# Nanobody recognition of a yippee-like protein

The surface covered by this nanobody combines β-strands with neighbouring loops, and offers tyrosine rings, methionine side chains and a few charged groups. It belongs to a yippee-like protein from Dimargaritaceae, and the sequence shown may be just one domain. All structures and binding outcomes here are computed predictions, not measurements.

Target sequence: MGMKHKVYMDPKAVYSCSHCETHFTVQSELVSKNFTGRHGAAYLFHTVANVYDGKPCERTMLTGDHIVCDLYCMGCMHIVGWKYIKAFTKTEKYKENKSILEISILNRPRK

Starting nanobody: QVQLVETGGGLVQPGGSLRLSCAASGFTFSDNIMGWARQVPGKGLEWVSYIKTDGSTKYQDSVKGRFTISRDNAKSTVYLQMNSLKPEDTAVYYCATGNYNKKTKRRGLSWGQGTQVTVSS

Predicted starting complex, target first:
Amino acid sequence: MGMKHKVYMDPKAVYSCSHCETHFTVQSELVSKNFTGRHGAAYLFHTVANVYDGKPCERTMLTGDHIVCDLYCMGCMHIVGWKYIKAFTKTEKYKENKSILEISILNRPRK
Amino acid sequence: QVQLVETGGGLVQPGGSLRLSCAASGFTFSDNIMGWARQVPGKGLEWVSYIKTDGSTKYQDSVKGRFTISRDNAKSTVYLQMNSLKPEDTAVYYCATGNYNKKTKRRGLSWGQGTQVTVSS
Repeated sequence: MGMKHKVYMDPKAVYSCSHCETHFTVQSELVSKNFTGRHGAAYLFHTVANVYDGKPCERTMLTGDHIVCDLYCMGCMHIVGWKYIKAFTKTEKYKENKSILEISILNRPRK
Repeated sequence: QVQLVETGGGLVQPGGSLRLSCAASGFTFSDNIMGWARQVPGKGLEWVSYIKTDGSTKYQDSVKGRFTISRDNAKSTVYLQMNSLKPEDTAVYYCATGNYNKKTKRRGLSWGQGTQVTVSS
């Protein structure tokens, strides 16, 4: 629906860009808080909207090799996280098609 | 296929001006954000400016007031007018656009090959 209903939307649910307030995802999409990005803590989500997907590239992580793409905020074009495209290790396949957002660039939902 | 071809780079003295052009094809130009990023040797890619479909613009702080992005939808071309150039503006400049991938139902970024801008006395 339109932003006319923003007063009626639950701001406790929205994760947004700290630079431009672009809305990325909601609390119900949160999978795990137990991740680390380049600049500190990061959260894994089922889906993230209002971003551009960067080029897929191979990335070596402590948990093995993955194919990922960086995510760029549609409002300000800052890199805000990455999306897991492929995990080569069976135990890591739960990450596929899920997205990381770095907490340092997020406005987290209010209580 | 999305194609982006940058022109207009070159060598210029500090304080000089250059105008970059990016000819686009393979997508509906008027429906897409257009922008410029640059890469300084030894550093990562950094965003310079973008222009939305409604004509609104945004600039990195270090170029604000000196650079002007514009678009001509009839020619499917985006421009970057660079004035008062400084040595720190030396970089490869890339044209970029967002595009929709029908298979993944997501928007991605497409980039051109880049054009070199060198600001040196």

Numbering runs sequentially along each chain and follows no antibody scheme. At the outset, the binder's CDR3 loop pairs with the backbone of target Asp53, while its framework Trp47 and CDR2 Tyr50 rest against target Met77. Each candidate is made from the best design so far, called the current lead, and compared with it.

## 1. Tyr50Asn/Gly98Val/Leu109Ile

Binder Tyr50 touches target Met77 and hydrogen-bonds to the Gly75 backbone. In CDR3, Gly98 grazes target Tyr52, while Leu109 lies against Tyr52, Tyr72 and Met77 and shares a backbone hydrogen bond with Asp53. Introduce Tyr50Asn/Gly98Val/Leu109Ile and the prediction is a decline in binding.

No reliable placement emerges for this candidate, so its contacts cannot be read and no single edit can be blamed. The starting design remains the lead.

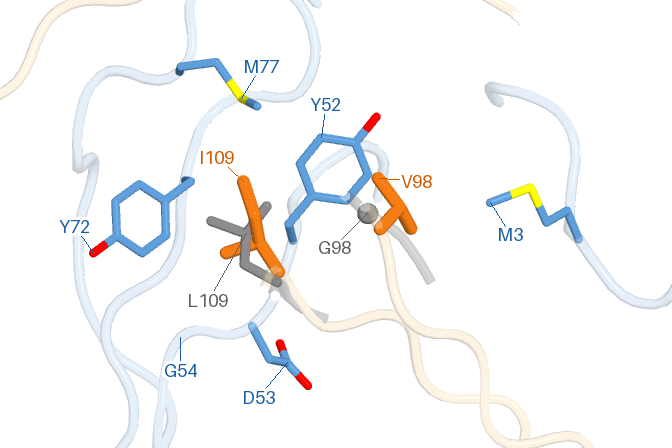
Leu109Ile and Gly98Val near target Tyr52, Asp53, Tyr72 and Met77, with old side chains gray, new ones orange and target residues blue. Only one of the repeated predictions is pictured each time, with dashes for its possible hydrogen bonds; the discussion ignores those that don't recur across predictions.

## 2. Arg107Trp

Arg107, in the binder's CDR3, lies against target Tyr52 and Met74, and its backbone hydrogen-bonds to that of Asp53. Should Arg107Trp be adopted, the target is expected to be held more tightly.

Tryptophan preserves all of this and also reaches target Met3. Its broad ring probably suits these aromatic and sulfur-containing neighbours better than a flexible, charged chain does. The edit is carried forward.

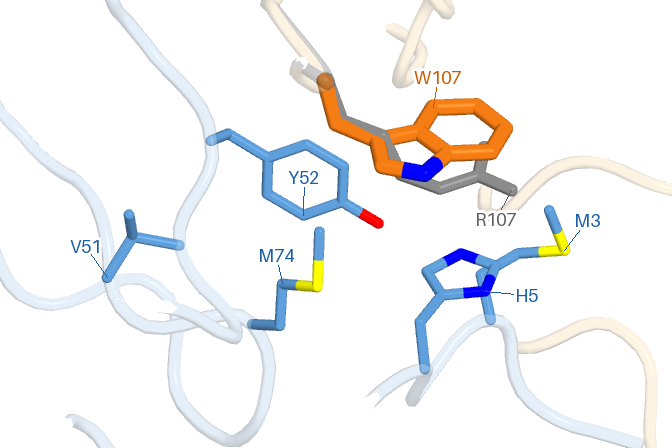
Arg107Trp with target Met3, His5, Tyr52 and Met74.

## 3. Ile33Phe

Binder Ile33, in CDR1, touches target Tyr52. Predicted affinity for the Ile33Phe variant goes up.

Phenylalanine keeps Tyr52 and adds target Met1, and binder Trp47 gains a contact with target Tyr72. The larger, flatter side chain seems to fill the space beside Tyr52 more completely. Phe33 joins the lead.

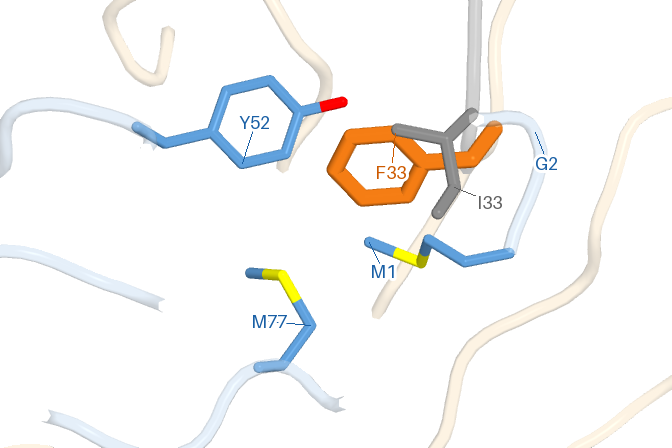
Ile33Phe with target Met1, Tyr52 and Met77.

## 4. Leu109Val

Binder Leu109 spans target Tyr52, Tyr72 and Met77. With Leu109Val, modelled binding comes out weaker than for the current lead.

Valine retains Tyr52 and the backbone bond to Asp53 but loses Tyr72 and Met77. One carbon shorter, it apparently cannot reach across this hydrophobic patch. Leucine stays.

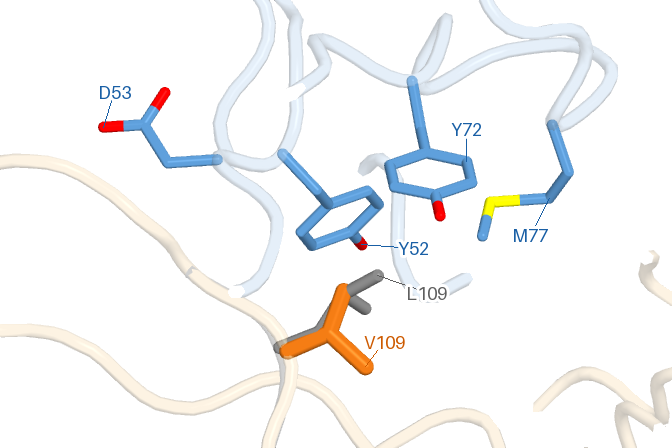
Leu109Val with target Tyr52, Asp53, Tyr72 and Met77.

## 5. Phe33Tyr/Tyr50Trp/Leu109Thr

Binder Phe33 contacts target Met1 and Tyr52, Tyr50 contacts Met77, and Leu109 covers Tyr52, Tyr72 and Met77. Phe33Tyr/Tyr50Trp/Leu109Thr is predicted to render the binder far less potent at binding the target.

The complex is too uncertain to inspect. Threonine is as short as valine and more polar, so it may suit position 109 poorly, but either enlarged ring could also contribute. None of the three is kept.

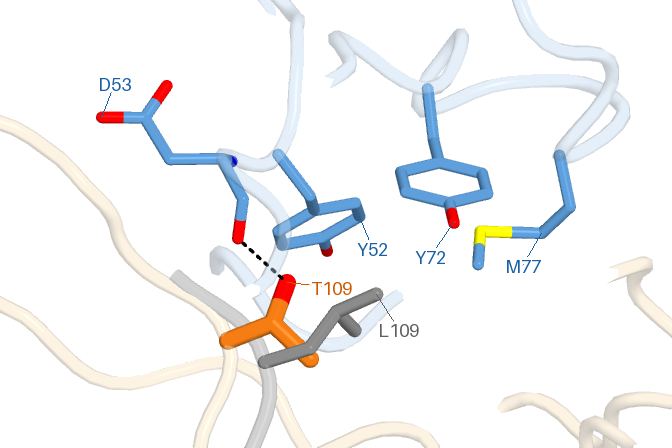
Leu109Thr with target Tyr52, Asp53, Tyr72 and Met77.

## 6. Phe33Leu

The ring of binder Phe33 meets target Met1 and Tyr52. If Phe33Leu is tested, it is expected to come out behind the current lead.

Leucine only brushes Tyr52 and loses Met1. Both isoleucine and leucine trail phenylalanine, which suggests that ring size and shape matter here beyond simple hydrophobicity. Phe33 is retained.

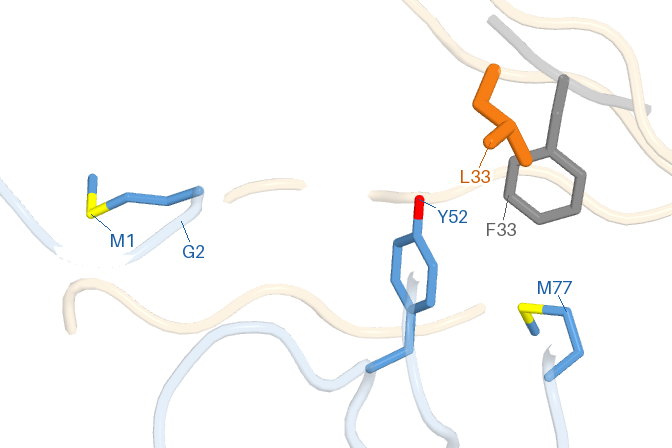
Phe33Leu with target Met1, Tyr52 and Met77.

## 7. Gly108Gln

Binder Gly108 sits between the two CDR3 residues that pair with the target backbone, making only glancing contact with target Tyr52 and Asp53. Introduce Gly108Gln and what you get is a predicted improvement in binding.

Glutamine settles against Asp53, and binder Arg106 gains a contact with target Lys83. Besides adding surface, replacing a flexible glycine may steady the loop in its strand-like shape. Gln108 enters the lead.

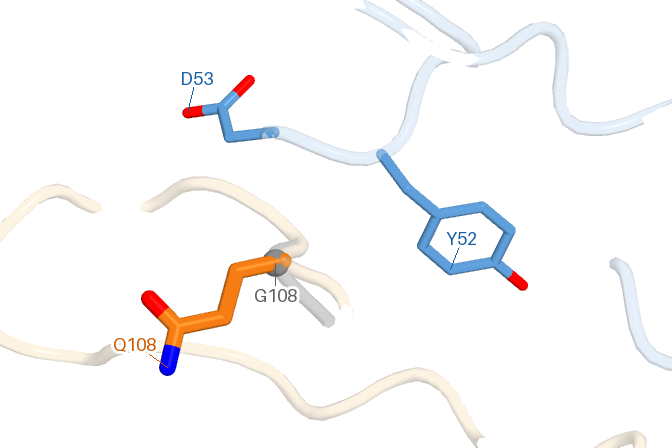
Gly108Gln with target Tyr52 and Asp53.

## 8. Gly98Met

Binder Gly98 has no side chain and only skims target Tyr52. Should Gly98Met be adopted, the model expects the target to be held more weakly.

Methionine reaches target Lys4 and Tyr52, but binder Tyr50 loses target Cys76 and binder Lys52 loses target Met1. The added bulk seems to gain local contact by disturbing the fit of CDR2. Glycine stays.

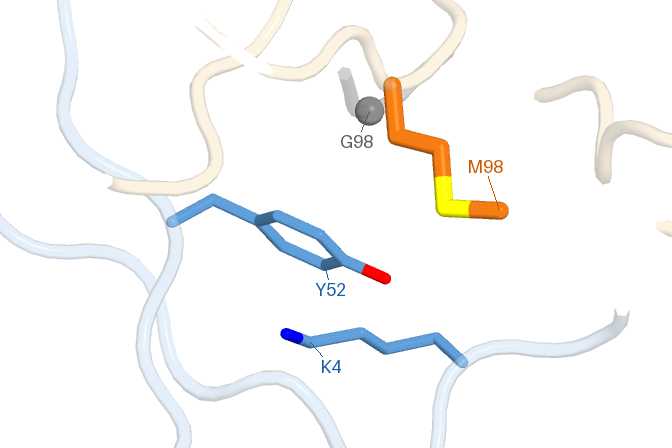
Gly98Met with target Lys4 and Tyr52.

## 9. Tyr50His/Lys58Asn/Lys105Tyr

Binder Tyr50 rests on target Cys76 and Met77, whereas Lys58 in CDR2 and Lys105 in CDR3 have no lasting contact with the target. Predicted affinity for the Tyr50His/Lys58Asn/Lys105Tyr variant goes up.

His50 touches target Met3 instead, and Asn58 and Tyr105 remain unengaged. Binder framework residue Trp111 gains target Tyr72, while Phe33 loses a contact it had with Met77. The interface may have settled a little differently, and two positive charges are gone, but the gain cannot be assigned to one edit. All three are carried forward.

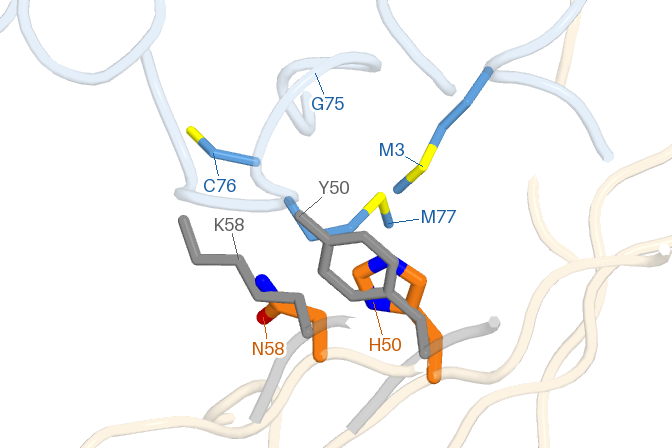
Tyr50His and Lys58Asn, shown with target Met3, Gly75, Cys76 and Met77.

## 10. Asn32Arg/Phe33Tyr/Ser56Thr

In the binder's CDR1, Asn32 grazes target Met1 and Phe33 lies against Tyr52; Ser56 in CDR2 has no consistent partner. With Asn32Arg/Phe33Tyr/Ser56Thr, computed binding comes out much weaker than for the current lead.

Arg32 and Thr56 make no stable contact, Tyr33 only skims target Met3, His5 and Tyr52, and binder Trp111 loses Tyr72. The added hydroxyl may unseat the ring at position 33, although that edit is not isolated. The lead is unchanged.

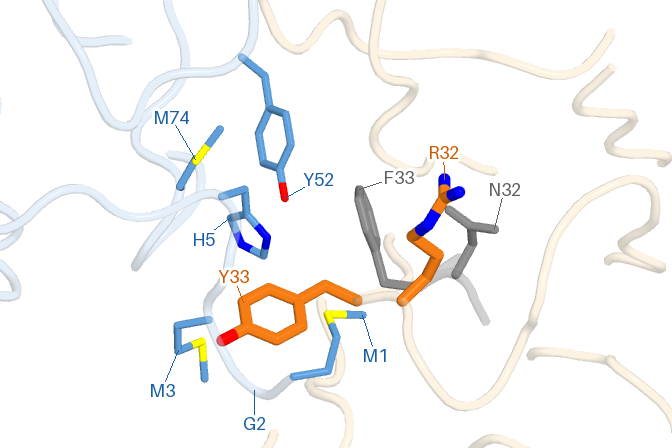
Phe33Tyr and Asn32Arg with target Met1, Met3, His5 and Tyr52.

## 11. Leu109Tyr

Binder Leu109 still nestles among target Tyr52, Tyr72 and Met77. Leu109Tyr renders the binder, by prediction, far less potent at binding the target.

No dependable bound arrangement is found. A long, rigid ring plausibly overfills the space that valine underfills, pointing to a narrow size preference. Leucine is kept.

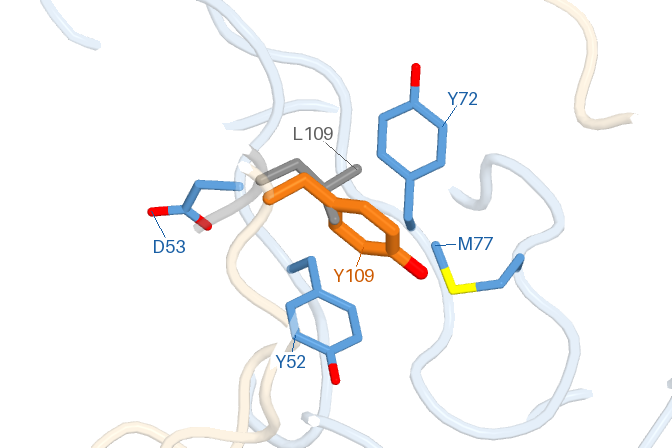
Leu109Tyr laid onto the earlier design's pose, with target Tyr52, Asp53, Tyr72 and Met77.

## 12. Arg106Gly

Binder Arg106 forms a salt bridge with target Asp53, hydrogen-bonds to the Val48 backbone and lies against Lys83, despite their like charges. If Arg106Gly is tested, it is predicted to fall far behind the current lead.

Glycine makes no persistent contact. Removing the side chain takes away charge pairing, hydrogen bonding and packing together, which probably outweighs any relief of repulsion from Lys83. Arginine stays.

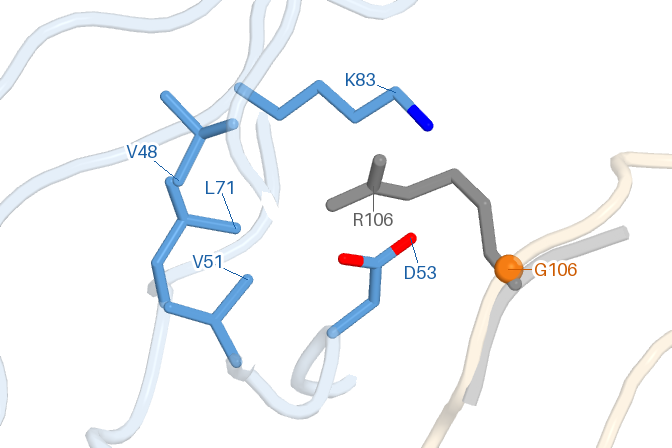
Arg106Gly with target Val48, Asp53 and Lys83.

## 13. Trp107Asn

In the current lead, binder Trp107 touches target His5, Tyr52 and Met74 and pairs with the Asp53 backbone. Introduce Trp107Asn and the computed result is a decline in binding.

Asparagine keeps Tyr52, Met74 and the backbone pairing, touches target Lys4 and hydrogen-bonds to the His5 backbone; binder Tyr100 also gains His5. However, binder Arg106 loses its packing against Lys83, and Gln108 its contact with Asp53. The new bond apparently cannot replace a large ring that may also brace its neighbours. Trp107 remains.

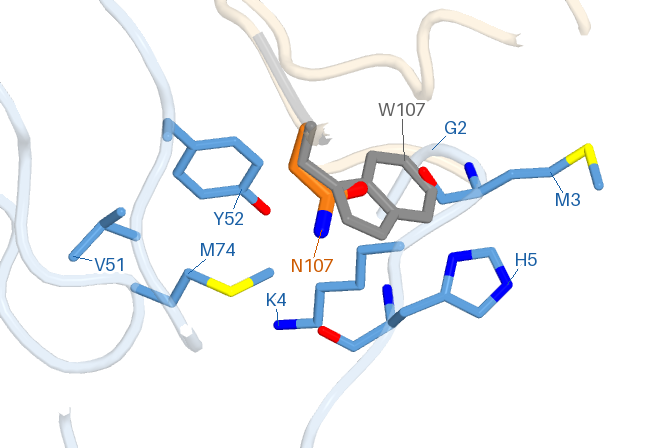
Trp107Asn with target Lys4, His5, Tyr52 and Met74.

## 14. Lys52Asn/Arg106Ile/Leu109Ile

Binder Lys52 touches target Met1, Arg106 engages Val48, Asp53 and Lys83, and Leu109 covers Tyr52, Tyr72 and Met77. Should Lys52Asn/Arg106Ile/Leu109Ile be adopted, the target is predicted to be held far more weakly.

The binder cannot be placed with confidence. Isoleucine cannot form arginine's salt bridge, which makes position 106 a reasonable suspect, but the three effects are inseparable. The candidate is set aside.

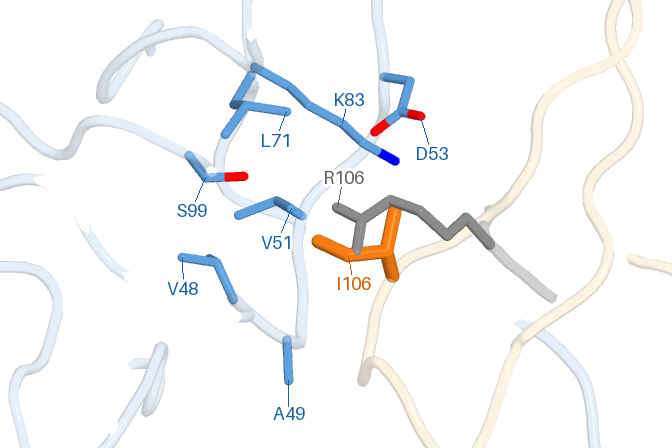
Arg106Ile with target Val48, Asp53, Leu71 and Lys83.

## 15. Arg106Lys

The guanidinium group of binder Arg106 lies within reach of both target Asp53 and the Val48 backbone. Predicted affinity for the Arg106Lys variant goes down sharply.

Lysine keeps the hydrogen bond to Val48 but loses the salt bridge and the packing against Asp53 and Lys83. Positive charge alone appears insufficient: arginine's wider, planar head can probably serve two partners where a single amine does not. Arg106 is retained.

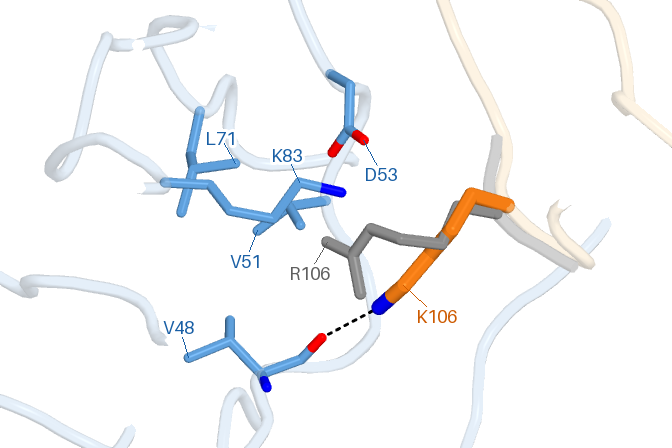
Arg106Lys with target Val48, Asp53 and Lys83.

## 16. Leu109Val

This edit returns in a lead that has since changed at several positions, with binder Leu109 still touching target Tyr52, Tyr72 and Met77. With Leu109Val, predicted binding comes out much weaker than for the current lead.

Again Tyr52 and the Asp53 backbone bond survive while Tyr72 and Met77 are lost. The repeat supports a need for leucine's reach, though these contacts do not explain the larger penalty. The lead keeps leucine.

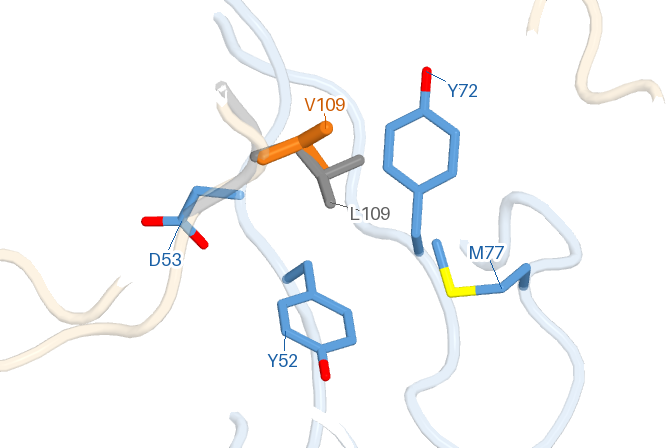
Leu109Val with target Tyr52, Asp53, Tyr72 and Met77.

## 17. Arg106Tyr

Binder Arg106 links target Val48 and Asp53 while lying alongside Lys83. Arg106Tyr is expected to render the binder far less potent at binding the target.

Tyrosine only grazes Asp53 and Lys83, the binder shifts on the target, and its Trp111 loses target Tyr72. A neutral ring seems unable to replace the polar links that help fix the binder's position. The edit is dropped.

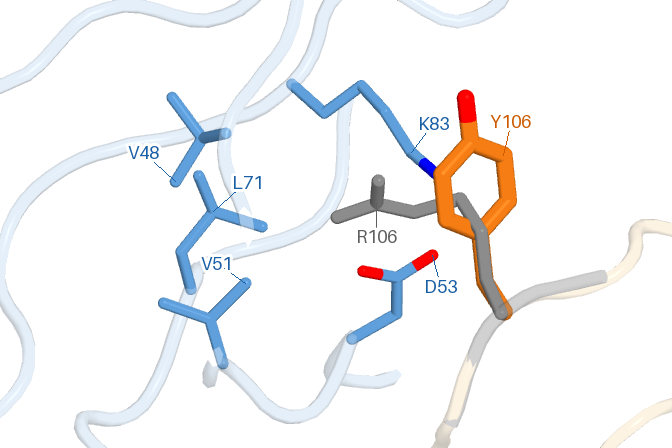
Arg106Tyr with target Val48, Asp53 and Lys83.

## 18. Gly98Tyr

Binder Gly98 makes only faint contact with target Tyr52. If Gly98Tyr is tested, the model puts it far behind the current lead.

No trustworthy complex results. Together with the methionine variant, this suggests little room for a side chain, or a loop shape that depends on glycine. Gly98 is kept.

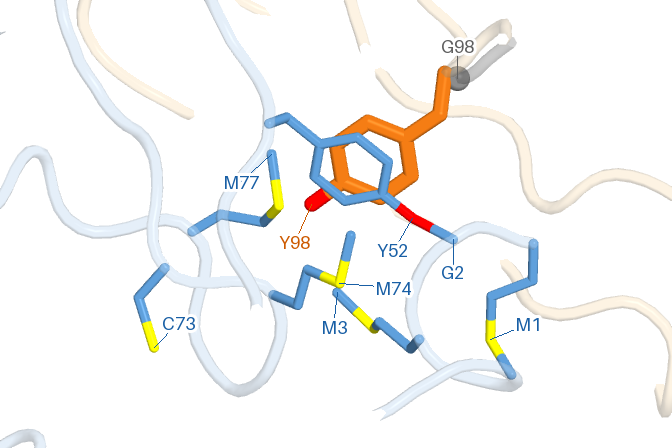
Gly98Tyr laid onto the earlier design's pose, with target Met3, Tyr52, Met74 and Met77.

## 19. Lys52Arg

Binder Lys52, in CDR2, rests against target Met1. Introduce Lys52Arg and the prediction is essentially no shift in binding.

Arginine gives up Met1 and lightly brushes target Met3 and Gly75. The Met1 contact therefore seems to contribute little, or to be easily offset. The lead retains lysine.

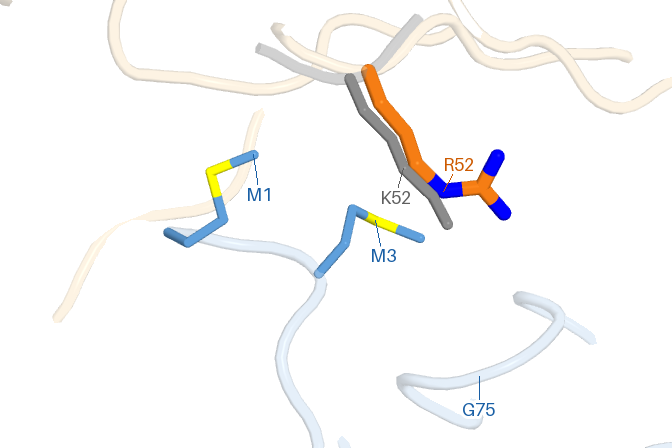
Lys52Arg with target Met1, Met3 and Gly75.

## What this target wants from a binder

The best design is candidate 9, which carries Ile33Phe/Tyr50His/Lys58Asn/Lys105Tyr/Arg107Trp/Gly108Gln. It is predicted to bind far better than the starting nanobody, and its interface is modelled with confidence.

Final nanobody: QVQLVETGGGLVQPGGSLRLSCAASGFTFSDNFMGWARQVPGKGLEWVSHIKTDGSTNYQDSVKGRFTISRDNAKSTVYLQMNSLKPEDTAVYYCATGNYNKKTYRWQLSWGQGTQVTVSS

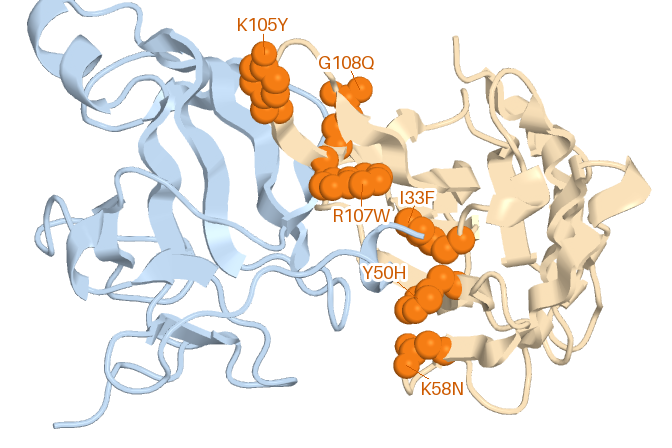
The whole final complex, with the target pale blue, the binder pale orange and side chains that differ from the start as orange spheres.

The predictions favor an interface carried by binder positions 106 to 109, paired with the backbone of target Asp53. Position 106 calls for arginine, bridging Asp53 and the Val48 backbone. Position 107 does best with a broad tryptophan ring against target His5, Tyr52 and Met74, and 108 prefers glutamine to glycine. At 109, leucine has the length and shape to span target Tyr52, Tyr72 and Met77.

Around this core, the predictions favor binder Phe33 beside target Tyr52, with framework Trp47 and Trp111 touching target Met77 and Tyr72, respectively. Binder His50, Asn58 and Tyr105 are supported only as a group, and position 52 accepts lysine or arginine. They disfavor bulk at 98, smaller aliphatic side chains at 33, a small polar residue at 107, a shorter or much larger residue at 109, and every replacement tried for Arg106, even one that keeps its charge.